# Tuning a nanobody against cytochrome c

The target is cytochrome c from Sulfurospirillum.

Target sequence: MKRFQITMILASLSLVYSLNAAEEIEKINAVVMLNMENGLANIQKGFLYNNMKLVQDGIEQVEKENSTYDNRNAIKAFLPEGKKQMENLAFISSKRIDNAAKEMKYYLSVQQPRKAFSAFSDIVNACTDCHTLVRGW

Starting nanobody, numbered sequentially rather than by an antibody scheme: EVQLLESGGGEVQPGGSLRLSCAASGFDIWVEMMSWYRQAPGKQREWVSHINVGGQTDYAESVKGRFTISRDNAKNTLYLQMSSLRAEDTAVYYCARNGGGTPELVDVWGQGTLVTVKP

All structures and effects described here come from a prediction model, and real binding may differ.

## The three binding loops and the target's helices

Would Thr102→Asn, in the binder's CDR3, count as an affinity-maturing change?

Prediction: Yes, it is expected to mature affinity. Both threonine and asparagine rest against the target's Tyr106, so the contacts alone do not explain the gain. This candidate becomes the template, the best design so far, on which later changes are made and judged.

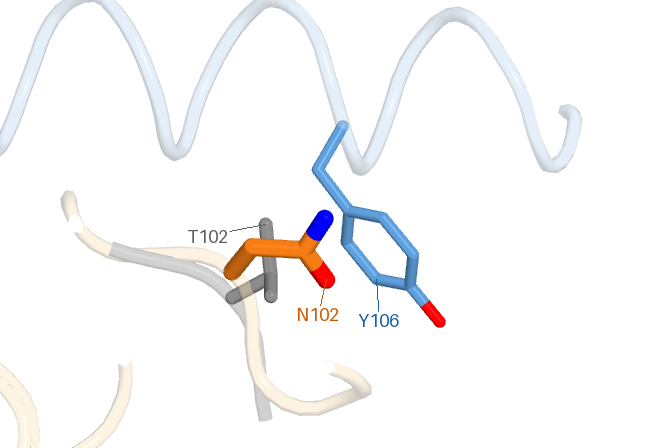
Thr102→Asn beside the target's Tyr106, with the old side chain in gray, the new one in orange and the target in blue. In every panel, a dashed line is a polar contact in that particular model; some don't hold up in repeat predictions, and the text doesn't count them.

What would you expect Asn52→Lys, in CDR2, to do to the strength of binding, if anything?

Prediction: Probably weaken it greatly. The binder's Asn52 lies against the target's Glu103 and hydrogen bonds to it, whereas the lysine candidate cannot be placed reliably on the target. Opposite charges look attractive, but lysine may be too long for a spot where a short amide fits.

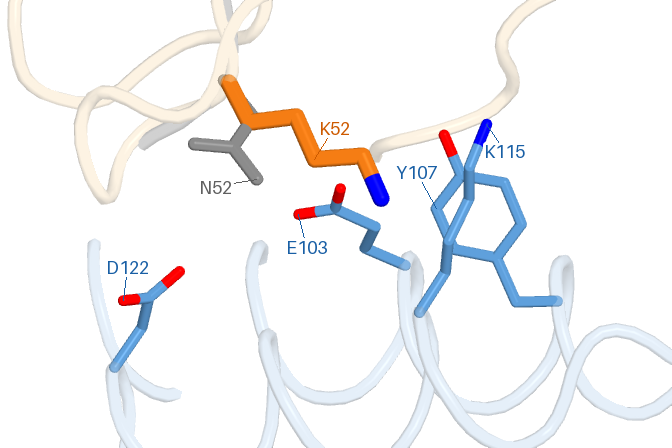
Asn52→Lys overlaid on the template's pose, with the target's Glu103, Tyr107, Lys115 and Asp122.

If Asp28→Trp were made in CDR1, would the binder lose grip on the target?

Prediction: Yes, its modelled grip loosens sharply. Asp28 only grazes the target's Ile92, and with tryptophan there is no dependable model of the complex. The large ring system may disturb the loop at this edge of the interface.

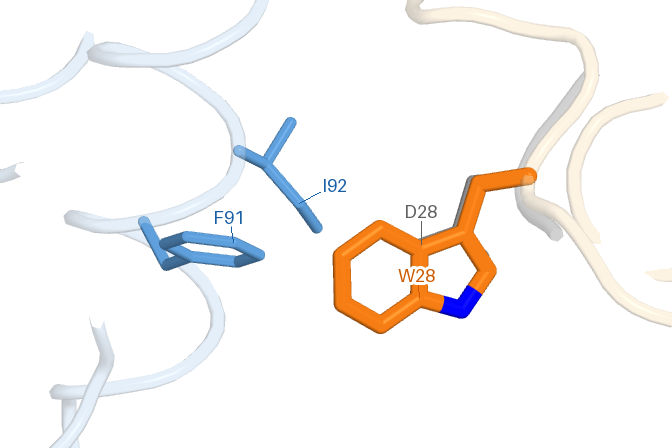
Asp28→Trp near the target's Phe91 and Ile92.

Is Gly100→Ile, in CDR3, a change that matures affinity?

Prediction: No, it severely erodes predicted affinity. Gly100 brushes the target's Asn99, Lys102 and Glu103, while the isoleucine candidate finds no convincing way to dock. A branched side chain may crowd the helical surface or restrict a backbone bend that glycine allows.

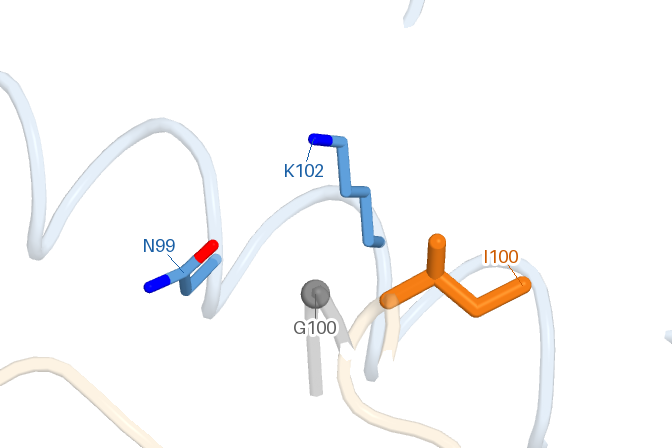
Gly100→Ile with the target's Asn99 and Lys102.

How, if at all, would Trp30→Leu in CDR1 alter binding strength?

Prediction: Probably hardly at all. Leucine keeps the contact that tryptophan makes with the target's Ile92, which suggests that a smaller hydrophobic group is enough. Nearby, the binder's Val53 shifts from the target's Arg96 to Ala100. With no clear gain, the template keeps Trp30.

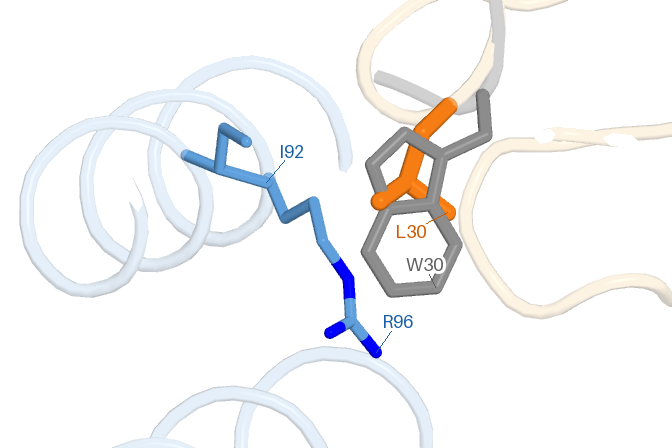
Trp30→Leu beside the target's Ile92 and Arg96.

Would a candidate carrying Pro103→Met in CDR3 lose its hold on the target?

Prediction: Yes, a much looser hold is expected. The binder's Pro103 sits against the target's Tyr106, and methionine leaves the binding arrangement uncertain. Proline both stiffens a loop and fits well against aromatic rings, so a flexible replacement may give up two advantages at once.

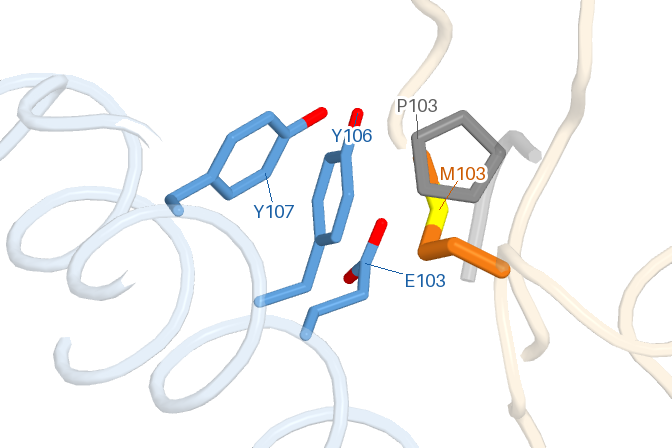
Pro103→Met with the target's Glu103, Tyr106 and Tyr107.

Would Asp28→Phe, back in CDR1, be considered affinity-maturing?

Prediction: No, computed affinity falls. Phenylalanine settles against the target's Ile92, which aspartate scarcely reaches, yet the candidate fares worse. The added hydrophobic contact apparently does not repay the loss of a small, charged residue here.

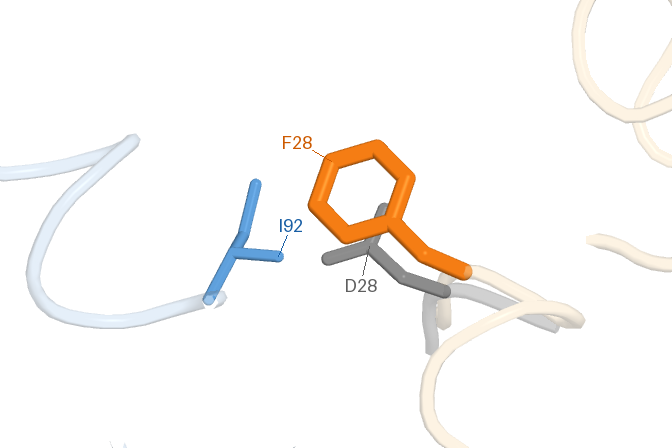
Asp28→Phe next to the target's Ile92.

What effect, if any, should Asn102→Val in CDR3 have on binding?

Prediction: It probably weakens it. Valine meets the target's Tyr106, as asparagine and the original threonine do. Valine and threonine both branch close to the backbone, so the loop may prefer asparagine's shape or greater polarity, though the contacts do not settle this.

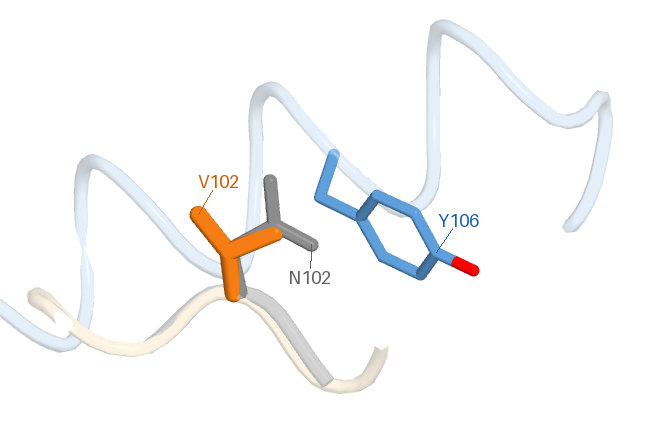
Asn102→Val beside the target's Tyr106.

## CDR2 opposite the target's Asp122 and Lys115

If the binder carried Gly54→Leu, would its grip slacken?

Prediction: Yes, its predicted grip slackens greatly. The backbone of Gly54 hydrogen bonds to the target's Asp122, but no trustworthy bound arrangement emerges with leucine. A backbone bond requires a close approach, which probably leaves little room for a bulky side chain.

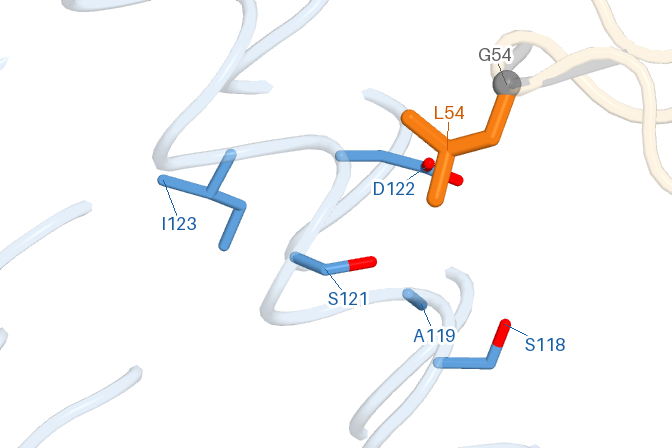
Gly54→Leu overlaid on the template's pose, with the target's Ser118, Ala119, Ser121, Asp122 and Ile123.

Does the binder change Asp58→Tyr mature affinity?

Prediction: No, modelled affinity stays about flat. Asp58 forms a salt bridge with the target's Lys115. Tyrosine leans on that lysine instead, and the binder's His50 gains a hydrogen bond to the target's Tyr107. The gains and the loss seem to cancel, and Asp58 stays in the template.

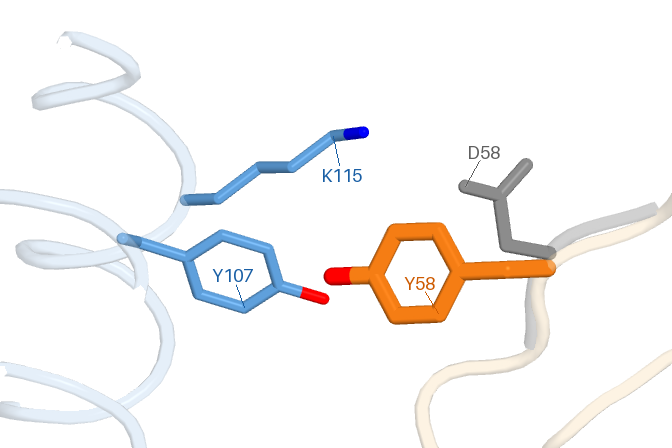
Asp58→Tyr with the target's Tyr107 and Lys115.

## CDR3 and CDR1 along the target from Ile92 to Tyr106

What would you expect Gly100→Val, in CDR3, to do to binding?

Prediction: Probably weaken it. Valine presses against the target's Lys102, where glycine makes only glancing contact, but this brings no net benefit. The penalty is milder than with the larger isoleucine, consistent with a position that needs little bulk or a flexible backbone.

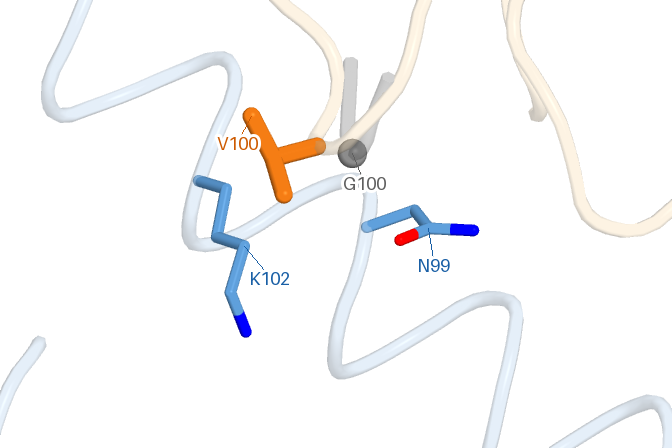
Gly100→Val near the target's Asn99 and Lys102.

Would Gly101→Asp, one step along the same loop, cost the binder its grip?

Prediction: Yes, its computed grip is far looser. Gly101 skims the target's Asn99 and Glu103, and the aspartate candidate has no well-defined position on the target. Repulsion from Glu103 is a plausible cause, as is the loss of glycine's flexibility.

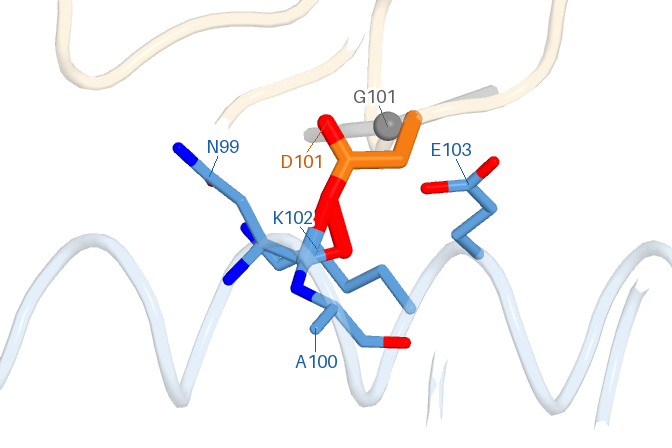
Gly101→Asp with the target's Asn99, Ala100, Lys102 and Glu103.

Would Asp28→Pro in CDR1 qualify as an affinity-maturing change?

Prediction: No, it erodes expected affinity. Aspartate's faint touch on the target's Ile92 disappears, and proline makes no lasting contact. Since tryptophan, phenylalanine and proline all do worse, Asp28 may matter through its charge or its effect on loop shape more than through direct contact.

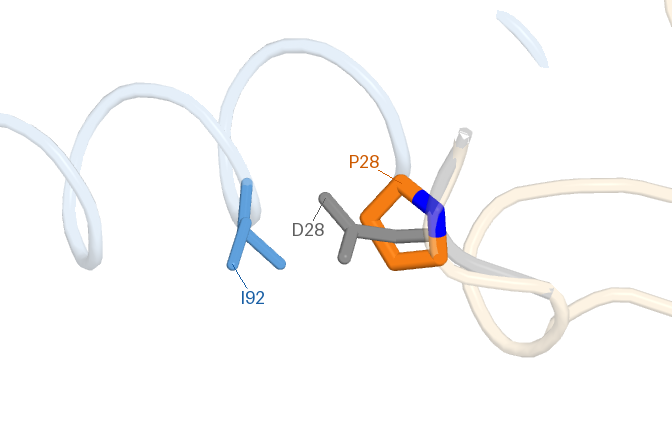
Asp28→Pro and the target's Ile92.

How would binding strength respond to Pro103→Arg in CDR3?

Prediction: It probably drops steeply. Proline nestles against the target's Tyr106, whereas arginine, like methionine, yields no reliable complex. A similar result from a charged chain and a hydrophobic one suggests that proline's compact, rigid ring is what counts.

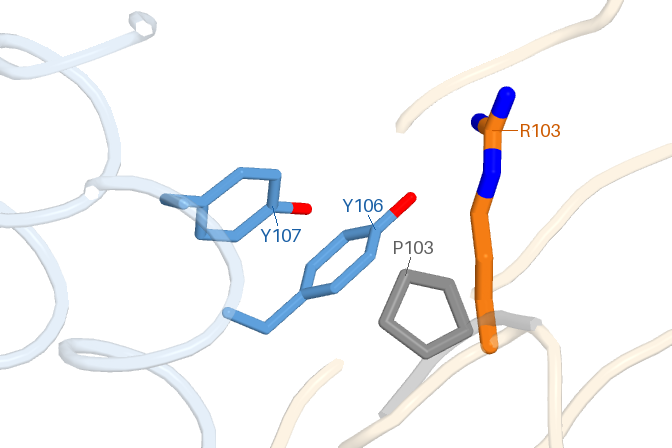
Pro103→Arg beside the target's Tyr106 and Tyr107.

If Val31→Glu were made in CDR1, would the nanobody hold the target less firmly?

Prediction: Yes, far less firmly in the model. Val31 fits against the target's Ile92, Lys95 and Arg96, and its backbone hydrogen bonds to the target's Asn99. With glutamate, the docking becomes uncertain. Despite the positive charges nearby, this patch may prefer a nonpolar partner for the isoleucine and the hydrocarbon stems of lysine and arginine.

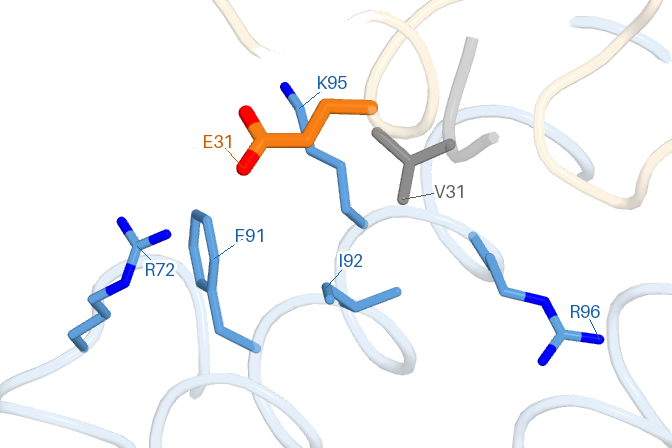
Val31→Glu with the target's Arg72, Phe91, Ile92, Lys95 and Arg96.

## Around the target's Lys95, Arg96 and Asn99

Would Val53→Gln, in CDR2, be an affinity-maturing change?

Prediction: Yes, predicted affinity improves. Valine simply rests on the target's Arg96. Glutamine keeps that contact, hydrogen bonds to both the side chain and the backbone of Arg96, and reaches the target's Asp122. These additions appear to outweigh the contacts that the binder's Val31 loses with the target's Ile92 and Lys95. Gln53 joins Asn102 in the template.

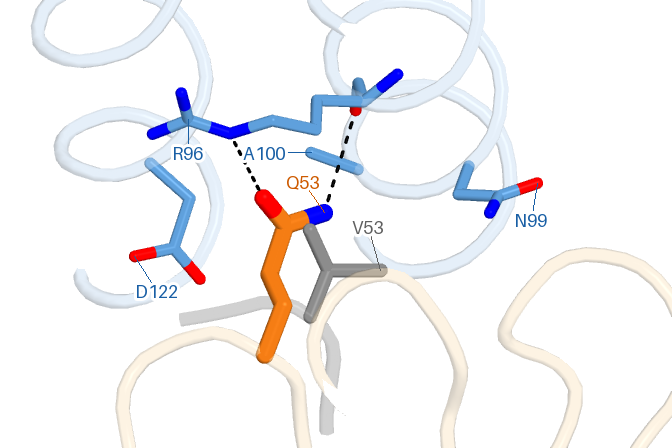
Val53→Gln with the target's Arg96, Asn99, Ala100 and Asp122.

What, if anything, would Glu32→Tyr in CDR1 do to the strength of binding?

Prediction: Probably strengthen it. Glutamate forms a salt bridge with the target's Lys95, while tyrosine lies against the target's Asn99. Salt bridges exposed to water often contribute little, so a broad ring against the helix may be worth more. The template takes on Tyr32.

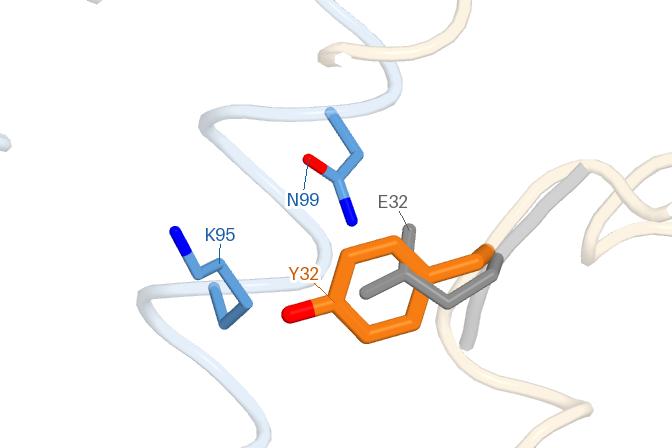
Glu32→Tyr near the target's Lys95 and Asn99.

## The interface as a whole

The best candidate overall combines Glu32→Tyr, Val53→Gln and Thr102→Asn. It is predicted to be far better than the starting nanobody, although confidence in its modelled interface is only moderate.

Final sequence: EVQLLESGGGEVQPGGSLRLSCAASGFDIWVYMMSWYRQAPGKQREWVSHINQGGQTDYAESVKGRFTISRDNAKNTLYLQMSSLRAEDTAVYYCARNGGGNPELVDVWGQGTLVTVKP

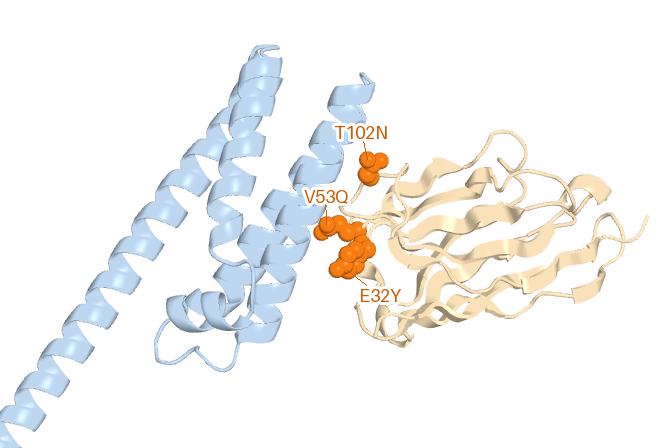
The whole final complex, with the target in pale blue, the binder in pale orange and the side chains that differ from the start as orange spheres.

The predictions favor a binder that meets this helical surface with all three loops. In CDR1, they favor a hydrophobic residue at position 30 against the target's Ile92, with tryptophan and leucine about equal. Nonpolar Val31 lies along the target's Lys95 and Arg96 in the final model, and its backbone and the aromatic Tyr32 both engage the target's Asn99.

In CDR2, they favor neutral amides that can hydrogen bond: Asn52 to the target's Glu103, and Gln53 to its Arg96. Gly54 brings the backbone up to the target's Asp122, while position 58 accepts either aspartate or tyrosine opposite the target's Lys115. In CDR3, they favor Asn102 and rigid Pro103 against the target's Tyr106, to which the binder's Glu104 also hydrogen bonds.

The changes to avoid, according to these predictions, are adding side chains at the binder's Gly54, Gly100 or Gly101, placing glutamate at 31 or lysine at 52, and replacing Asp28 or Pro103. A new contact or a nearby opposite charge is not enough by itself, and the models appear to favor side chains that add interactions while leaving the loops free to sit close to the target.